The target is a PilZ domain-containing protein from Desulfobotulus, and the binder is an antibody Fv made of a heavy (VH) and a light (VL) variable domain. Every structure and binding outcome described here was computed by a model, and none was measured in an experiment. Residues are numbered sequentially along each chain.

Target sequence: MIQTKNPAEKRRFPFRPETRNLIHFTVLGEEGAITMQGMGRTLNISLGGVLLEIHAPVPEGKKVQLSMGMGDDVLDLDAVVAHARPSGKNTIYAGLSFLPMTGPKAKLLSLFIEQFESE

Starting design: VH: QVQLVQSGAEVKKPGSSVKVSCKASGGIFSDLIIGWVRQAPGQGLEWMGVINPSDGKTDYPQRFQGRVTITADESTATAYMELRSLRSDDTAVYYCARVRVISDNEPALNYWGQGTLVTVSS VL: DIQMTQSPSSLSASVGDRVTITCRASDMIDDDVNWYQHKPGEAPKLLIYSAFILQTGVPSRFSGSGSGTDFTLTINNLQPEDFATYYCQQVYDAELSFGGGTKVEIK

Predicted structure:
Amino acid sequence: MIQTKNPAEKRRFPFRPETRNLIHFTVLGEEGAITMQGMGRTLNISLGGVLLEIHAPVPEGKKVQLSMGMGDDVLDLDAVVAHARPSGKNTIYAGLSFLPMTGPKAKLLSLFIEQFESE
Amino acid sequence: QVQLVQSGAEVKKPGSSVKVSCKASGGIFSDLIIGWVRQAPGQGLEWMGVINPSDGKTDYPQRFQGRVTITADESTATAYMELRSLRSDDTAVYYCARVRVISDNEPALNYWGQGTLVTVSS
Amino acid sequence: DIQMTQSPSSLSASVGDRVTITCRASDMIDDDVNWYQHKPGEAPKLLIYSAFILQTGVPSRFSGSGSGTDFTLTINNLQPEDFATYYCQQVYDAELSFGGGTKVEIK
Repeated sequence: MIQTKNPAEKRRFPFRPETRNLIHFTVLGEEGAITMQGMGRTLNISLGGVLLEIHAPVPEGKKVQLSMGMGDDVLDLDAVVAHARPSGKNTIYAGLSFLPMTGPKAKLLSLFIEQFESE
Repeated sequence: QVQLVQSGAEVKKPGSSVKVSCKASGGIFSDLIIGWVRQAPGQGLEWMGVINPSDGKTDYPQRFQGRVTITADESTATAYMELRSLRSDDTAVYYCARVRVISDNEPALNYWGQGTLVTVSS
Repeated sequence: DIQMTQSPSSLSASVGDRVTITCRASDMIDDDVNWYQHKPGEAPKLLIYSAFILQTGVPSRFSGSGSGTDFTLTINNLQPEDFATYYCQQVYDAELSFGGGTKVEIK
């Protein structure tokens, strides 16, 4: 019988994601009631939306408020859950579509995207 | 936009060492995790190791442990890969790459230097 | 050690075809697979990470699927610029092993 290492005992890549890619999200129900909130890790972002990795299921179609840090500033955006799927490792990939935003917010989002893509 | 520019081609004798440089621009160097990959002629890609310049920590695959040293110089925004005790089968193109850490300590090499040919011949 | 077995080693296809490349891991590795494109004389380019996620700037005709041990890169509507060798890479353990590569030739 050939003995092999248990996969759970494999040596992992030692470095962790940067915390500045974390986005706070708040899922809203009826009449704006908060039904859940947490932190999600940004995987991709564009002017139209963001792909987050989160640690709890989120229903498709729900309105979500997002808070993103940008230096000393915070950018608040509204979005809707367009899709959500399991990652294959106890997390959820959630695709969020941004709702219409003001011109100043769109400019700040563009700066966030530039910073994200430069990393 | 982050750019990685590597040093020029080198010809080395067996038993010597080579030190390839990778200069980063367009970002904050201490934020750039830098990895190294090589490709010998007619062969696939091979992982060689990584450095996090913010704390100087490194990780090497078992195959290269003891033969490779990866370093970083913050003052020049340059990472270095030194391979010792060269053999003819170390002839390869050596790439540096920026490593993005995705989740659960999951890396991806999202931007690459242009490559450096190192030829080891007797 | 985790071995990544890529197939086929090479293939020929026509512009407009759908091409499928597979990668099999010797152990369960969740979705910890990246795909790279490598053209002669150029640096490799990240296409897909986390088995499914398309890297920014990569055309949507590329897609990834799979979980556990069996992974697939699909190129729809193959274009002349897609002539390259494609590599999978496991990133489940720190050995970061690559597959042997698949050379795609365009007729």

The starting design sat over a target loop containing Phe13 and Phe15. VH Ile33, Val50 and Val99 and VL Leu96 packed against these two rings. The loop is also rich in positive charge, and the binder met it with acids: VH Asp59 and VL Glu95 paired with target Arg11, and VL Asp27 with target Lys10. VH Asp104 was less comfortable, lying close to target Glu53, which carries the same charge.

## Mutant 1: VH 57, VL 54 and 95

Binding by the VH Lys57 to Phe, VL Leu54 to Tyr, VL Glu95 to Tyr mutant was predicted to trail that of the parent sequence, which stayed in place. Lys57 had packed on target Phe15, Leu54 had made a backbone hydrogen bond to Asn44, and Glu95 had paired with Arg11. The model could not place the three new side chains reliably. Fitting three aromatic rings at once may have been too much, though the mutations cannot be separated.

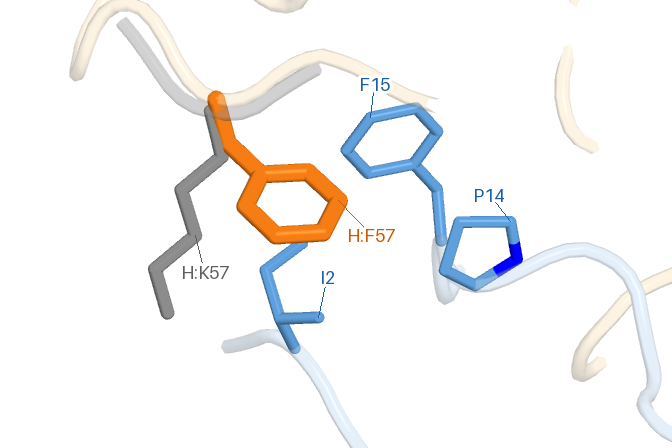
VH Lys57 to Phe near target Pro14 and Phe15, with the old side chain in gray, the new one in orange and the target in blue. Throughout, dashed lines are the polar contacts of just the one model drawn; the text follows the consensus of the predictions, so the two can differ.

## Mutant 2: VH 104 and 105, VL 27

VH Asp104 to Ser, VH Asn105 to Ile and VL Asp27 to Trp against the parent sequence, on predicted binding: advantage to the parent, which was kept. The Asn105 side chain had hydrogen-bonded to the backbone of target Phe13 and Phe15, and Asp27 had paired with Lys10. None of the replacements was placed with confidence. Ile cannot hydrogen-bond through its side chain and Trp carries no charge, so both losses may have counted.

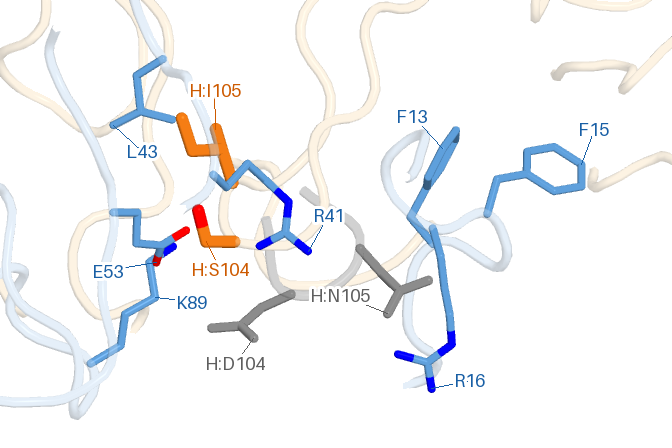
VH Asn105 to Ile and Asp104 to Ser, laid onto the earlier pose near target Phe13, Phe15 and Glu53.

## Mutant 3: VH 52, 104 and 106

With VH Asn52 to Asp, Asp104 to Glu and Glu106 to Tyr, the predicted hold of the binder on the target tightened, and this mutant became the parent sequence. Asp52 still packed on target Phe15. Glu104 no longer crowded Glu53 and only grazed Pro17, while Tyr106 gave up the salt bridge to Lys89 for a slight contact. Elsewhere, VH Arg98 and Arg100 both gained salt bridges to target Glu18, while VL Asp31 lost its own to Lys89. Easing the like-charge contact at Glu53 may have helped, but the three mutations were not tested apart.

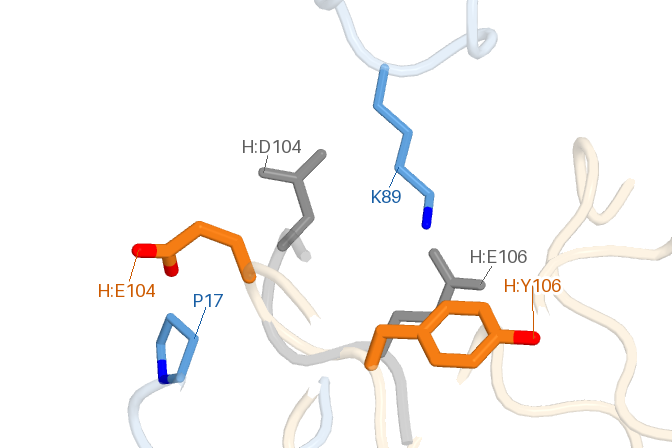
VH Asp104 to Glu and Glu106 to Tyr near target Pro17 and Lys89.

## Mutant 4: VH 103, VL 93

Under VH Ser103 to Tyr and VL Asp93 to Gln, predicted affinity for the target went down by a large margin, and the parent sequence stood. Ser103 had lightly touched target Pro17, Arg41 and Glu53, and Asp93 had packed on Lys10. Neither new side chain settled into a dependable position. Tyr is far bulkier than Ser, so crowding at 103 is a plausible cause.

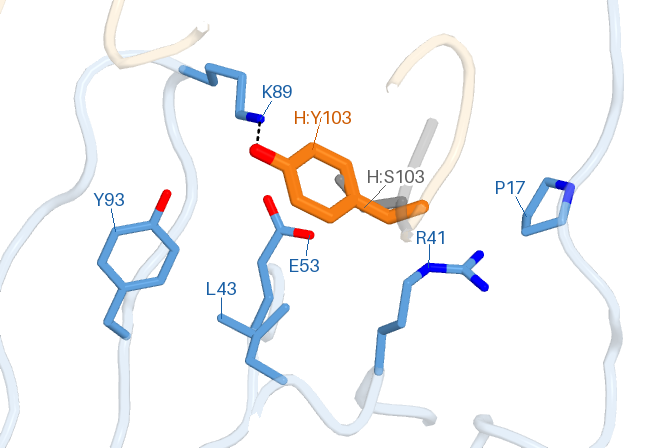
VH Ser103 to Tyr near target Pro17, Arg41 and Glu53.

## Mutant 5: VH 59, VL 32

VH Asp59 to Glu and VL Asp32 to Arg on the binder: predicted binding was down against the parent sequence, which was retained. Glu59 kept the salt bridge to target Arg11 and the packing on Pro14, and added Phe15. Position 32 changed character, because Asp32 had paired with target Lys89, whereas Arg32 sat near both Lys89 and Arg12. Repulsion between these positive charges probably hurt.

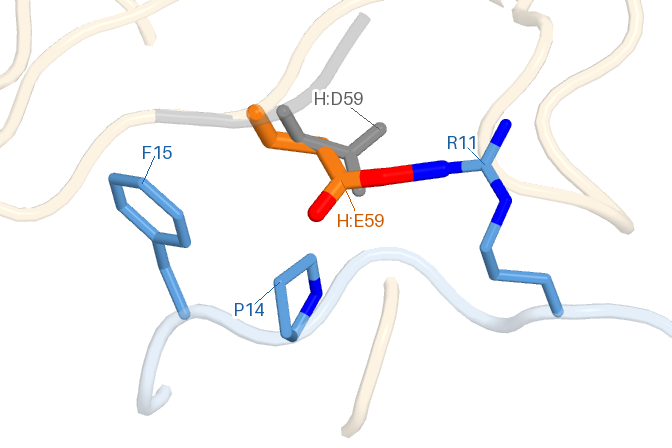
VH Asp59 to Glu near target Arg11, Pro14 and Phe15.

## Mutant 6: VH 98, VL 95 and 96

The VH Arg98 to Tyr, VL Glu95 to Gln, VL Leu96 to Trp mutant of this binder was predicted to bind about as tightly as the parent sequence, and was not carried forward. Arg98 had paired with target Glu18 and hydrogen-bonded to the backbone of Glu119, but Tyr98 only brushed both. Gln95 lost the salt bridge to Arg11, while Trp96 still packed on Phe13. New packing by VH Val101 on Phe13 and VL Tyr49 on Leu43 may have balanced the lost charge pairs.

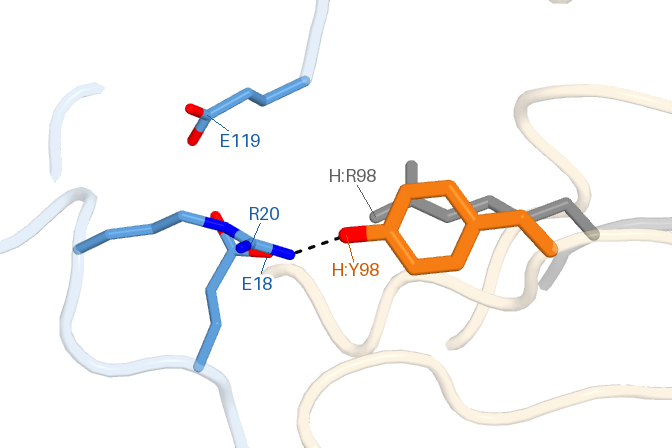
VH Arg98 to Tyr near target Glu18 and Glu119.

## Mutant 7: VH 99, 101 and 105

Binding by the VH Val99 to Leu, Val101 to Ser, Asn105 to Gln mutant was predicted to trail far behind that of the parent sequence, which remained. The whole pose shifted. Leu99 moved from target Phe13 to Phe15, Gln105 left Arg12 and the Phe13 backbone for Lys89, and Ser101 kept its backbone bond to Glu18 but lost Val101's packing on Phe15, Arg16 and Pro17. Small, polar Ser was probably a poor cover for that greasy surface.

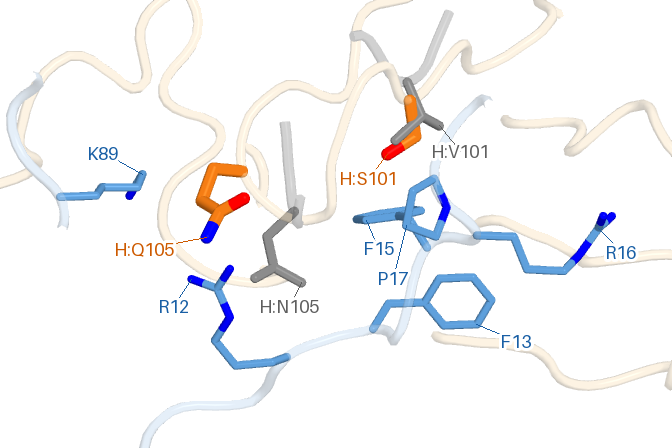
VH Val101 to Ser and Asn105 to Gln near target Phe13, Phe15 and Lys89.

## Mutant 8: VL 50 and 94

VL Ser50 to Ala and Ala94 to Ser against the parent sequence, on predicted binding: advantage to the mutant, which became the new parent. Position 50 made only slight contact with target Tyr93 before and after. Ser94 kept both the backbone hydrogen bond to Arg11 and the packing on it. Elsewhere, VH Arg98 even lost its salt bridge to Glu18, so the contacts do not explain the gain.

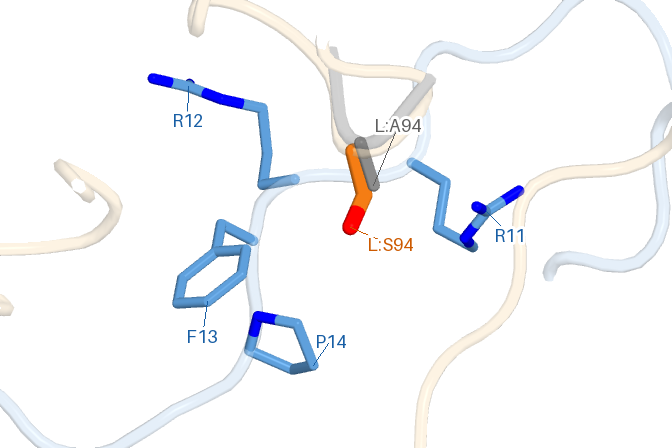
VL Ala94 to Ser near target Arg11 and Phe13.

## Mutant 9: VH 98, 101 and 111

With VH Arg98 to Lys, Val101 to Leu and Tyr111 to Asn, the predicted hold on the target loosened greatly, and the parent sequence was kept. Lys98 held on to the Glu119 backbone but lost the salt bridge to that residue. Leu101 packed on the same target residues as Val101 yet lost the backbone bond to Glu18, and Asn111 lost Tyr111's light contacts with Glu117, Ser118 and Glu119. The extra bulk of Leu may have nudged the loop, although three mutations share the result.

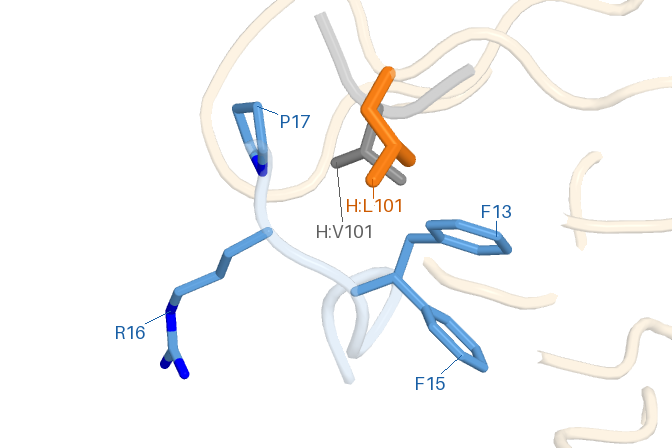
VH Val101 to Leu near target Phe13, Phe15, Arg16 and Pro17.

## Mutant 10: VH 33, VL 31 and 92

Under VH Ile33 to Arg, VL Asp31 to Leu and VL Tyr92 to Gly, predicted affinity held steady, and the parent sequence stayed. Arg33 still packed on target Phe15 and added a hydrogen bond to the Arg16 backbone. Leu31 swapped a salt bridge with Arg85 for packing on Ser87 and Tyr93. Gly92 lost the packing on Lys10 but kept the backbone bond to Arg12. Gains and losses seem to have roughly cancelled.

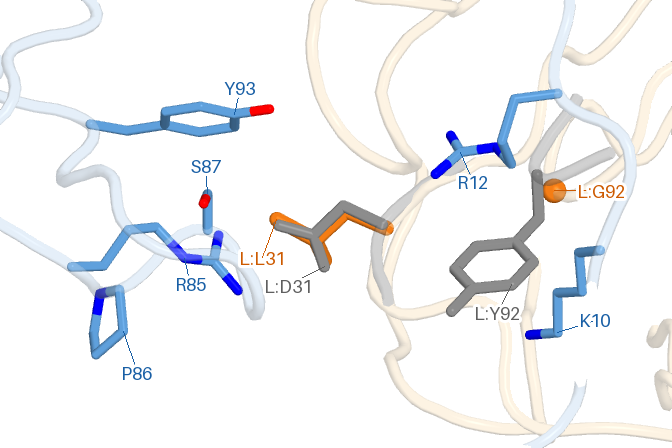
VL Asp31 to Leu and Tyr92 to Gly near target Lys10, Arg85 and Tyr93.

## Mutant 11: VH 98 and 101, VL 96

VH Arg98 to Thr, VH Val101 to Met and VL Leu96 to Tyr on the binder: predicted binding was far down against the parent sequence, which was retained. Arg98 had paired with target Glu119, Val101 had packed across Phe13, Phe15, Arg16 and Pro17, and Leu96 had packed on Phe13. The model gave no trustworthy position for the replacements. Met is longer than Val, so poor fit at 101 is one possible cause.

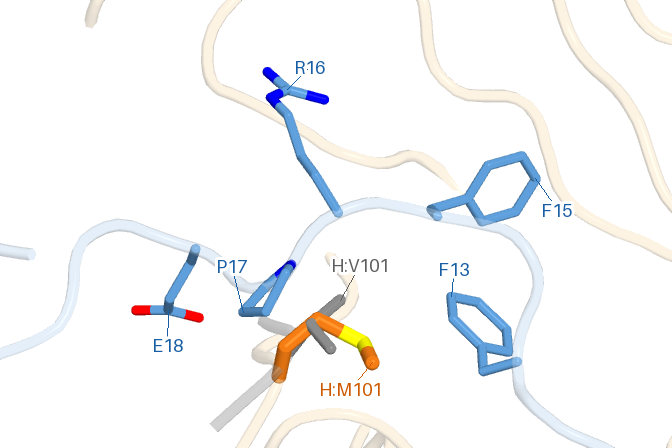
VH Val101 to Met near target Phe13, Phe15 and Pro17.

## Mutant 12: VH 54 and 105, VL 53

The VH Ser54 to Arg, VH Asn105 to Tyr, VL Ile53 to Val mutant was predicted to bind the target much less tightly than the parent sequence, which stood. Arg54 gained a salt bridge to target Glu18, where Ser54 had touched nothing steadily, but VH Arg100 lost its own to the same residue. Tyr105 still packed on Arg12 without Asn105's hydrogen bond to the Phe13 backbone, and the smaller Val53 no longer reached Leu43. The lost hydrogen bond may be part of the cost.

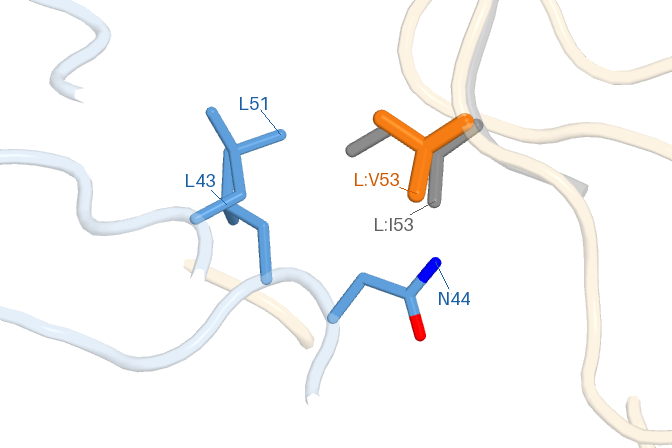
VL Ile53 to Val near target Leu43, Asn44 and Leu51.

## Mutant 13: VH 105, VL 49

Binding by the VH Asn105 to Met, VL Tyr49 to Val mutant was predicted to trail that of the parent sequence, which was kept. Met105 still packed on target Arg12 but lost the hydrogen bond to the Phe13 backbone. Tyr49 had hydrogen-bonded to the Leu43 backbone, and Val49 touched nothing steadily. Neither new side chain can hydrogen-bond like the old one, which probably weakened the interface.

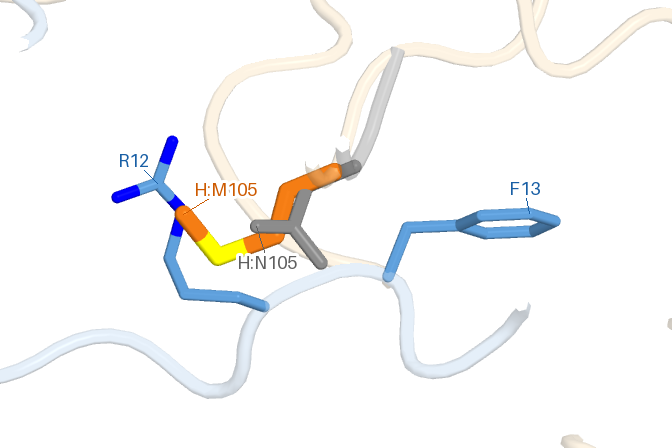
VH Asn105 to Met near target Arg12 and Phe13.

## Mutant 14: VH 54 and 107, VL 30

VH Ser54 to Arg, VH Pro107 to Asn and VL Asp30 to Tyr against the parent sequence, on predicted binding: advantage to the mutant, which was carried forward. Arg54 made no steady contact here. Asn107 still packed on target Phe13, and Tyr30 on Gly88 and Lys89. Nearby, VH Asn105 exchanged Arg12 and the Phe13 backbone for Glu53 and Lys89, and VH Tyr106 gained packing on Leu43. Tyr30's larger surface may have helped, but the mutations were not separated.

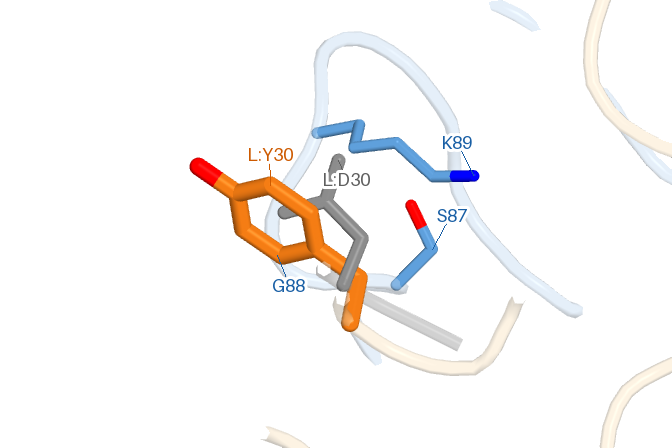
VL Asp30 to Tyr near target Gly88 and Lys89.

## What this target wants

The last mutant was the overall best, predicted to bind far better than the starting design.

Final design: VH: QVQLVQSGAEVKKPGSSVKVSCKASGGIFSDLIIGWVRQAPGQGLEWMGVIDPRDGKTDYPQRFQGRVTITADESTATAYMELRSLRSDDTAVYYCARVRVISENYNALNYWGQGTLVTVSS VL: DIQMTQSPSSLSASVGDRVTITCRASDMIYDDVNWYQHKPGEAPKLLIYAAFILQTGVPSRFSGSGSGTDFTLTINNLQPEDFATYYCQQVYDSELSFGGGTKVEIK

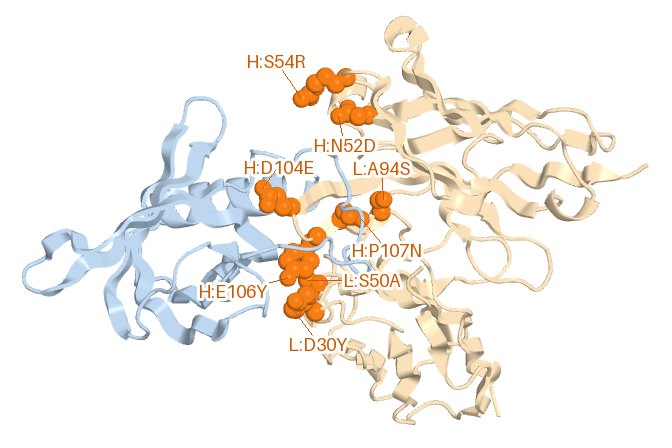
The whole final complex, with the target in pale blue, the binder in pale orange and the side chains that differ from the start as orange spheres.

The predictions favor a greasy cradle for target Phe13 and Phe15, built from VH Val50, Val99 and Val101 and VL Leu96. Val101 looks the least forgiving: Ser, Leu and Met all came in mutants that fell far behind, though always with other mutations. VH Ile33 and VL Leu96 seem more flexible, since Arg and Trp appeared there in ties.

Around that cradle, acids suit target Lys10, Arg11 and Lys89, as at VL Asp27 and Asp32 and VH Asp59. Positive charge at VL 32 is best avoided. VL Glu95 fits the pattern, yet Gln there came in a tie. VH Arg98 and Arg100 answer target Glu18 and Glu119. Lys and Thr at 98 came in much weaker mutants, but Tyr came in a tie, so that preference is uncertain.

The predictions also favor a small side chain at VH 103 and hydrogen-bonding Asn at VH 105, where Ile, Gln, Tyr and Met all appeared in weaker mutants. Because mutations always came in groups, these are leanings to test one at a time.